An exposed β-strand edge offers backbone hydrogen bonds, but water already satisfies them, so a binder must also suit the side chains around it. In this TonB family protein from Altericroceibacterium, the edge lies beside a helix that mixes nonpolar surface with charged, mostly basic residues.

Target sequence: MPIAAPIAPAITNAPAVKVATPPSDGVAAPITPPDFSAGQLNNPGPAYPYKSRKAHEQGVVLLKVLVSTDGRAKTLQIQESSGFGRLDREAMKTVRKWRFVPASQAGKPREAWVLVPVTFSLG

Starting minibinder, 93 residues: QDESGELVALIITDIDGVDVFLDLRREGDRARLIVVADLSNATVAEARRAADEALEQFAAQFPNFELGPVSSMEERDYKLTLIYEGRELPLAQ

All structures and binding outcomes here are computed predictions, not measurements.

The binder's first strand pairs with the edge, its Leu10, Ile12 and Asp14 making backbone hydrogen bonds to target Ile78, Leu76 and Lys74, respectively. Each design is made from and compared with the template, the best design so far.

## Design 1: Ile12Gln

Besides pairing with target Leu76, binder Ile12 rests against target Met92 and Arg96. With glutamine here, the design ranks far lower. No reliable pose emerges, but a polar amide is probably a poor partner for methionine and the hydrocarbon stem of arginine.

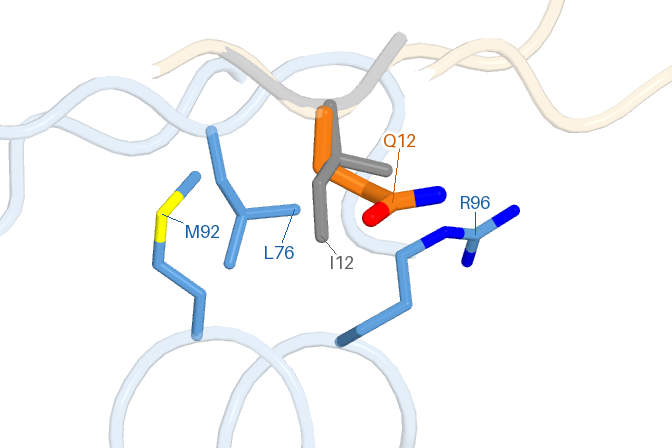
Ile12Gln laid onto the earlier pose, with the old side chain gray, the new one orange, and target Leu76, Met92 and Arg96 blue. Each close-up shows one of several predicted models, with close polar atoms joined by dashes; the description keeps to bonds found in a majority of the models.

## Design 2: Ile11Leu and Gln61Ser

Both original residues meet target Gln77, Ile11 by packing and Gln61 by a hydrogen bond from the binder's helix. The pair is predicted to be very damaging, and the binder cannot be placed with confidence. Serine may be too short to reach Gln77, though either substitution could be responsible.

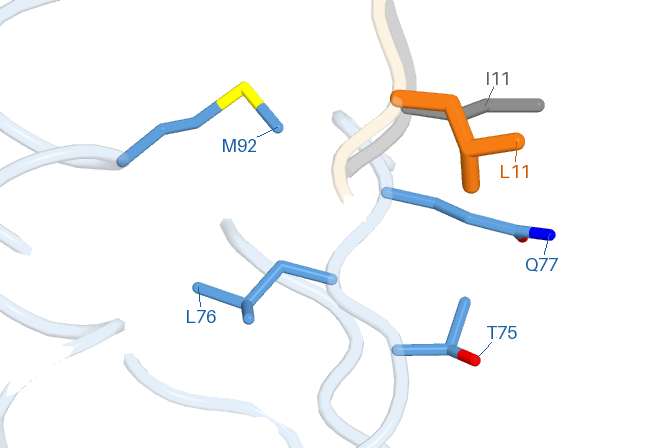
Ile11Leu with target Thr75, Leu76, Gln77 and Met92.

## Design 3: Phe21Trp

Phe21, on the binder's second strand, has no consistent contact with the target. Tryptophan is predicted to stabilize the complex, and this design becomes the template. Trp21 lies against target Met92 and Lys93, while target Arg89 gains packing from binder Leu10 and a salt bridge with binder Asp23. The larger indole apparently spans a gap to the helix that phenylalanine leaves open.

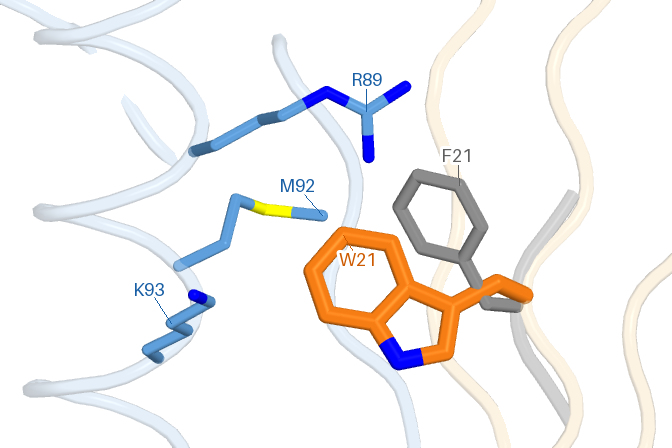
Phe21Trp with target Arg89, Met92 and Lys93.

## Design 4: Leu10Trp

Binder Leu10 sits among target Ile78, Arg89 and Met92, where strand meets helix. The calculation strongly disfavors tryptophan and gives no dependable pose. An indole is probably too bulky to fit here while the backbones remain paired.

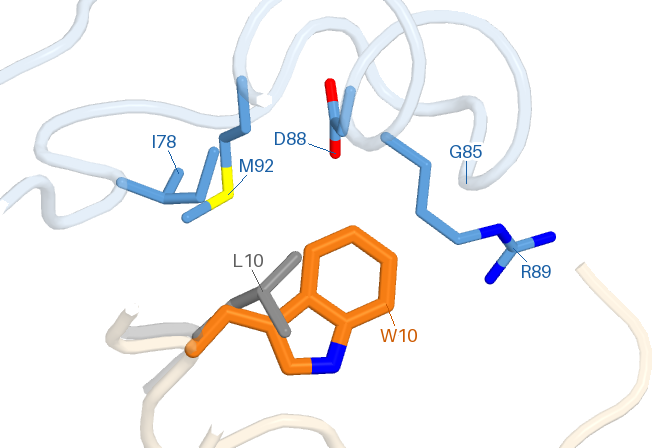
Leu10Trp with target Ile78, Gly85, Asp88, Arg89 and Met92.

## Design 5: Leu10Glu and Ile11Thr

The same leucine changes along with its neighbor Ile11, which touches target Gln77. This design ranks far lower. Glu10 keeps the backbone bond and the contacts with Ile78 and Met92, and Thr11 still meets Gln77. However, target Arg89 loses both position 10 and the Asp23 salt bridge, and binder Trp21 leaves the helix. Added polarity may loosen the nonpolar cluster, although the two substitutions cannot be separated.

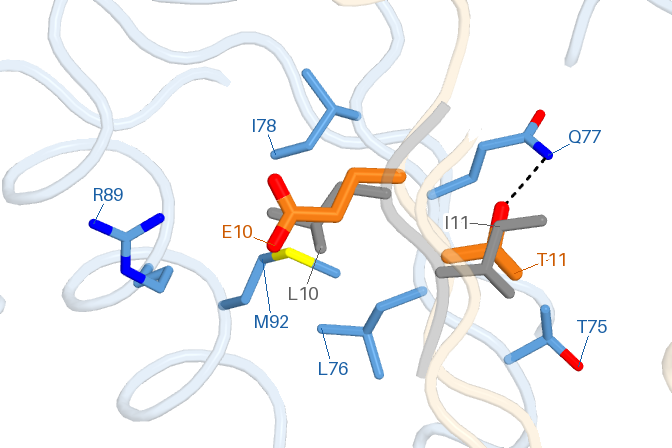
Leu10Glu and Ile11Thr with target Gln77, Ile78, Arg89, Met92 and neighbors.

## Design 6: Ile12Arg

In the current template, binder Ile12 pairs with target Leu76 and leans on Met92. Arginine is predicted to destabilize the complex greatly, leaving its arrangement uncertain. As with glutamine, a polar group likely suits this spot poorly, and its charge may also repel target Arg96.

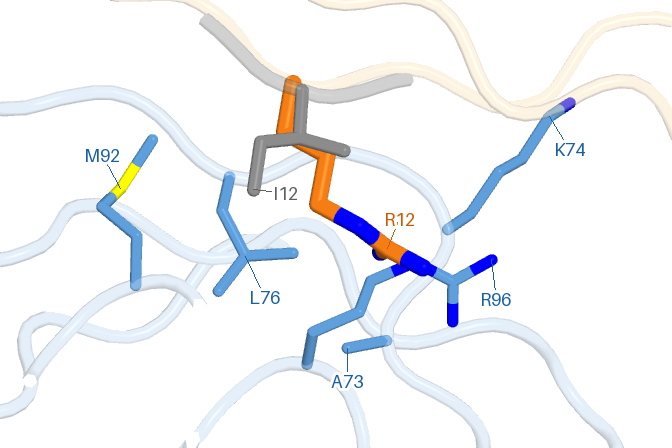
Ile12Arg laid onto the earlier pose, with target Ala73, Lys74, Leu76, Met92 and Arg96.

## Design 7: Leu7Val

Leu7, early in the binder's first strand, only grazes target Asp88. The valine design ranks lower. Val7 has no lasting target contact, while binder Asp14 gains a salt bridge to target Arg96 and Trp21 reaches Arg89. These contacts do not readily explain the decline.

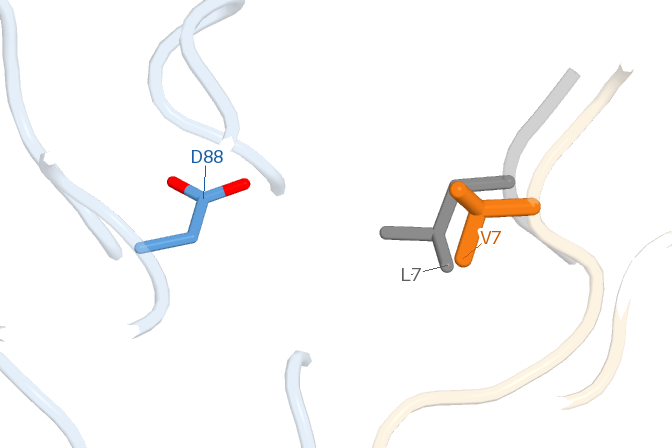
Leu7Val with target Asp88.

## Design 8: Asp23Tyr

From the binder's second strand, Asp23 forms a salt bridge with target Arg89. Tyrosine is predicted to be severely damaging, and no convincing pose is found. Losing the complementary charge is a likely cause, perhaps compounded by the ring's bulk.

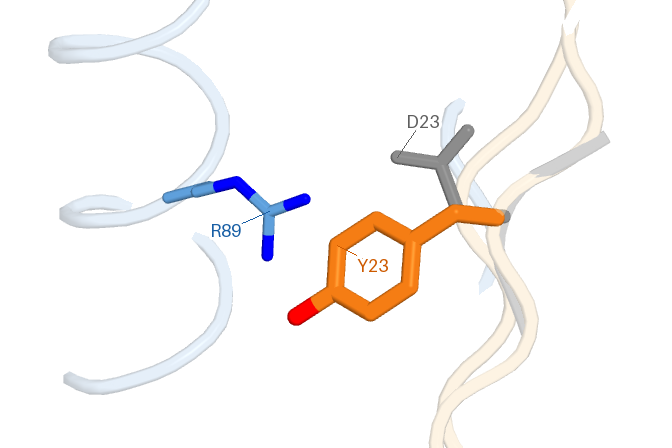
Asp23Tyr laid onto the earlier pose, with target Arg89.

## Design 9: Thr13His and Ile34Val

Binder Thr13 touches and hydrogen-bonds to target Thr75, whereas Ile34, on the third strand, has no regular target contact. Together the substitutions are predicted to be advantageous, and both enter the template. His13 keeps both interactions with Thr75, and Val34 stays out of the interface. The Asp14 bridge to target Arg96 and the Trp21 contact with Arg89 appear, but they also accompany Leu7Val, so they are an incomplete explanation. Neither substitution can be credited alone.

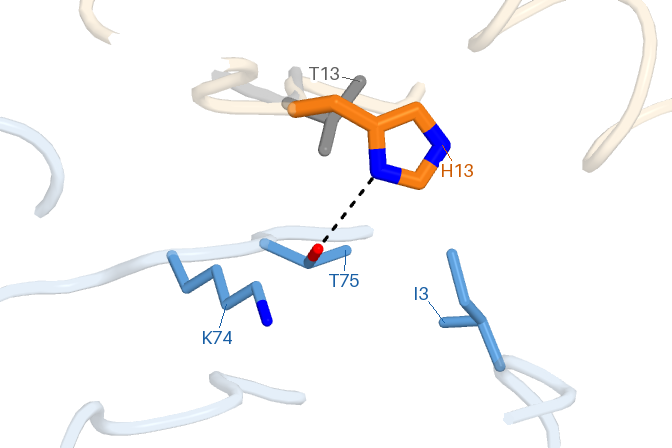
Thr13His with target Ile3, Lys74 and Thr75.

## Design 10: Trp21Gln

Binder Trp21 now covers target Arg89, Met92 and Lys93. Glutamine is disfavored by the calculation. It makes no persistent contact, and Arg89 loses binder Leu10 and Asp23 while gaining a salt bridge with binder Glu3. This supports the idea that the broad indole both covers the helix and steadies neighboring contacts.

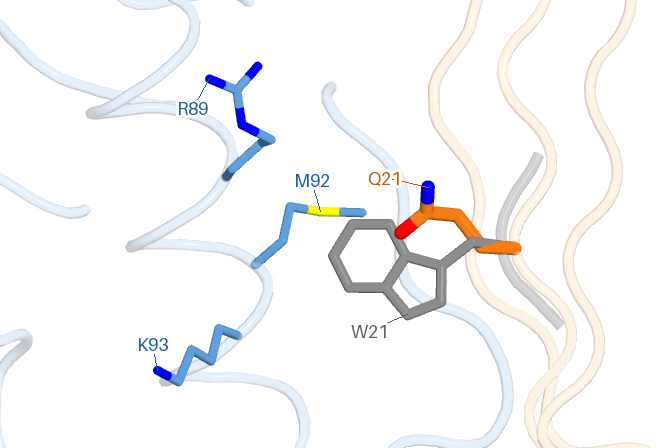
Trp21Gln with target Arg89, Met92 and Lys93.

## Design 11: Gln61Ala

In this template, binder Gln61 only brushes target Gln77. With alanine, the design ranks far lower. Ala61 makes no steady contact, and binder Ile12 gains packing against target Leu76. Such small changes hardly account for the drop, though the earlier serine design is also consistent with a need for glutamine's reach or amide.

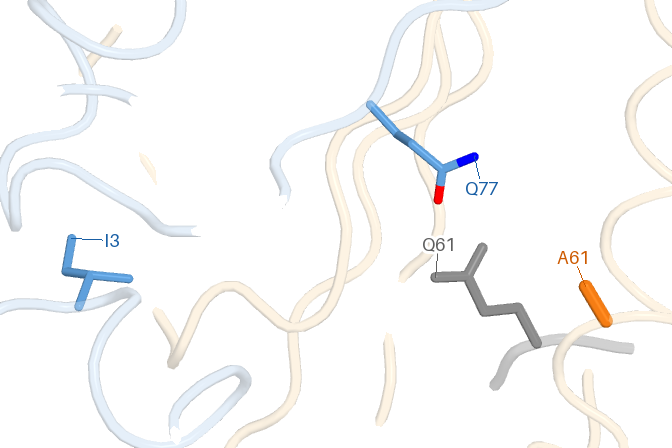
Gln61Ala with target Ile3 and Gln77.

## Design 12: His13Glu

Binder His13 lies against target Thr75 and hydrogen-bonds to it. Glutamate is predicted to destabilize the complex markedly. It only skims Lys74 and Thr75, and the hydrogen bond is gone. Threonine and histidine probably sit against Thr75 more readily than a flexible, strongly hydrated carboxylate does, even with a lysine nearby.

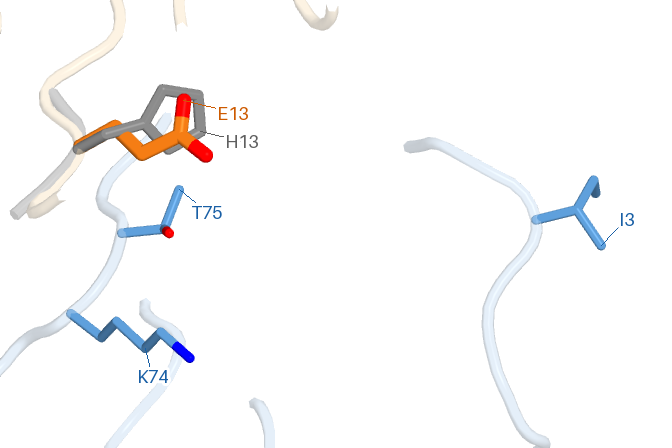
His13Glu with target Ile3, Lys74 and Thr75.

## Design 13: Leu10Ile

Binder Leu10, lodged against target Ile78, Arg89 and Met92, is exchanged for its isomer. The calculation strongly disfavors the change and yields no trustworthy pose. Since size and hydrophobicity are similar, shape is the likely issue: branching next to the backbone may fit this space badly.

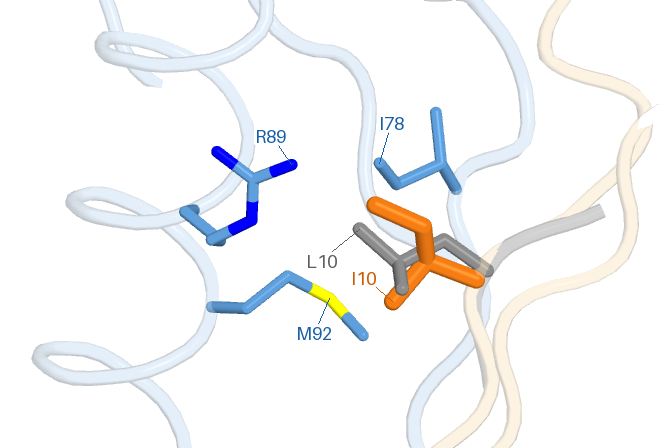
Leu10Ile with target Ile78, Arg89 and Met92.

## Design 14: Asp14Pro

Binder Asp14 pairs with and packs against target Lys74, and forms a salt bridge with Arg96. Proline is predicted to be tolerated, ranking about level, and the template stays. The pose differs, however, with Pro14 against target Tyr48, Arg53 and Leu122. Proline lacks both the backbone NH and the charge, which may prompt the move, so this result does not show that it fits the original site.

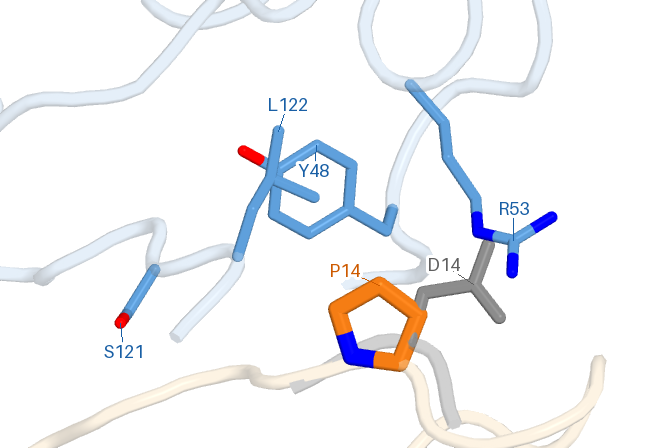
Asp14Pro, with the old binder laid onto the new pose beside target Tyr48, Arg53, Ser121 and Leu122.

## Design 15: Asp2Leu and Asp14Leu

Asp2 lies in a binder loop without a steady target partner, while Asp14 engages target Lys74 and Arg96. The double substitution ranks far lower and has no well-defined pose. Loss of the Arg96 salt bridge is a plausible reason, but Asp2Leu may contribute.

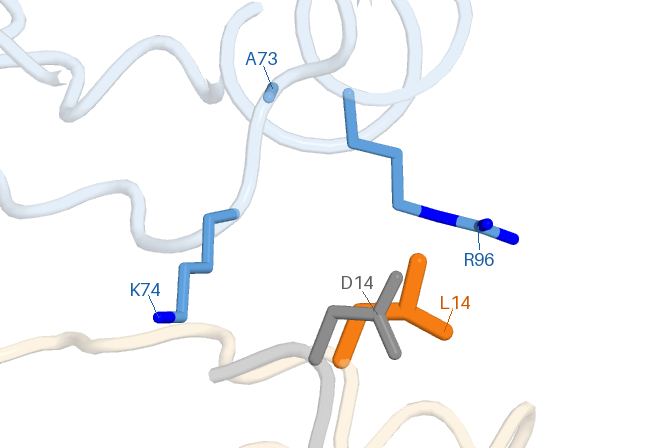
Asp14Leu with target Ala73, Lys74 and Arg96.

## Design 16: Ile12Leu

Binder Ile12 pairs with target Leu76 and contacts Met92 and Arg96. Leucine is predicted to be highly advantageous, and this design becomes the template. Leu12 keeps the backbone bond and the Arg96 contact, but packs against Leu76 in place of Met92. Unlike glutamine and arginine it remains nonpolar, and moving the branch one carbon outward probably improves the fit.

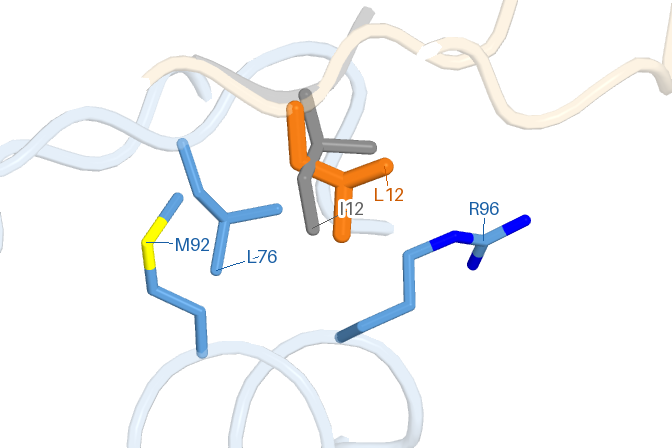
Ile12Leu with target Leu76, Met92 and Arg96.

## What the target asks of a binder

Design 16 is the best overall, carrying Ile12Leu, Thr13His, Phe21Trp and Ile34Val. It ranks far higher than the start, and its interface is predicted with confidence.

Final sequence: QDESGELVALILHDIDGVDVWLDLRREGDRARLVVVADLSNATVAEARRAADEALEQFAAQFPNFELGPVSSMEERDYKLTLIYEGRELPLAQ

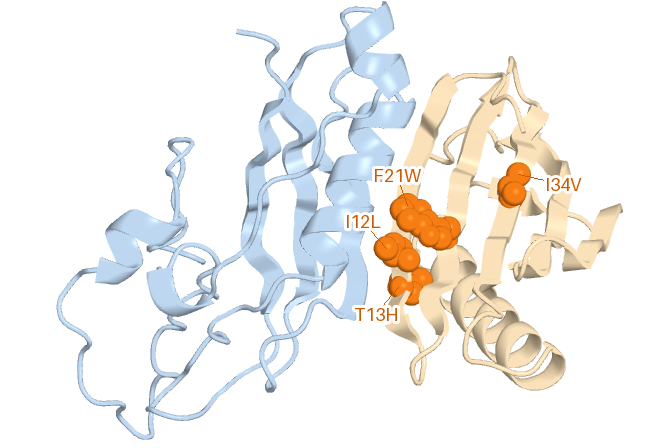
The final complex, with the target pale blue, the binder pale orange, and side chains that differ from the start as orange spheres.

The predictions favor a binder strand paired through positions 10, 12 and 14 with target Ile78, Leu76 and Lys74. Leucine is preferred at both 10 and 12, and tryptophan at 21 extends the nonpolar cover over target Arg89, Met92 and Lys93. Acidic binder residues flank this patch, Glu3 and Asp23 meeting target Arg89, and Asp14 and Asp19 meeting Arg96. Along the strand's other face, histidine or threonine at 13 suits target Thr75, while Ile11 and Gln61 meet Gln77.

The calculation disfavors polar side chains at 12, tryptophan or isoleucine at 10, glutamate at 13, smaller residues at 7, 21 and 61, and tyrosine in place of Asp23. At the center of this site it appears to ask for shape as well as hydrophobicity, since even leucine and isoleucine rank far apart.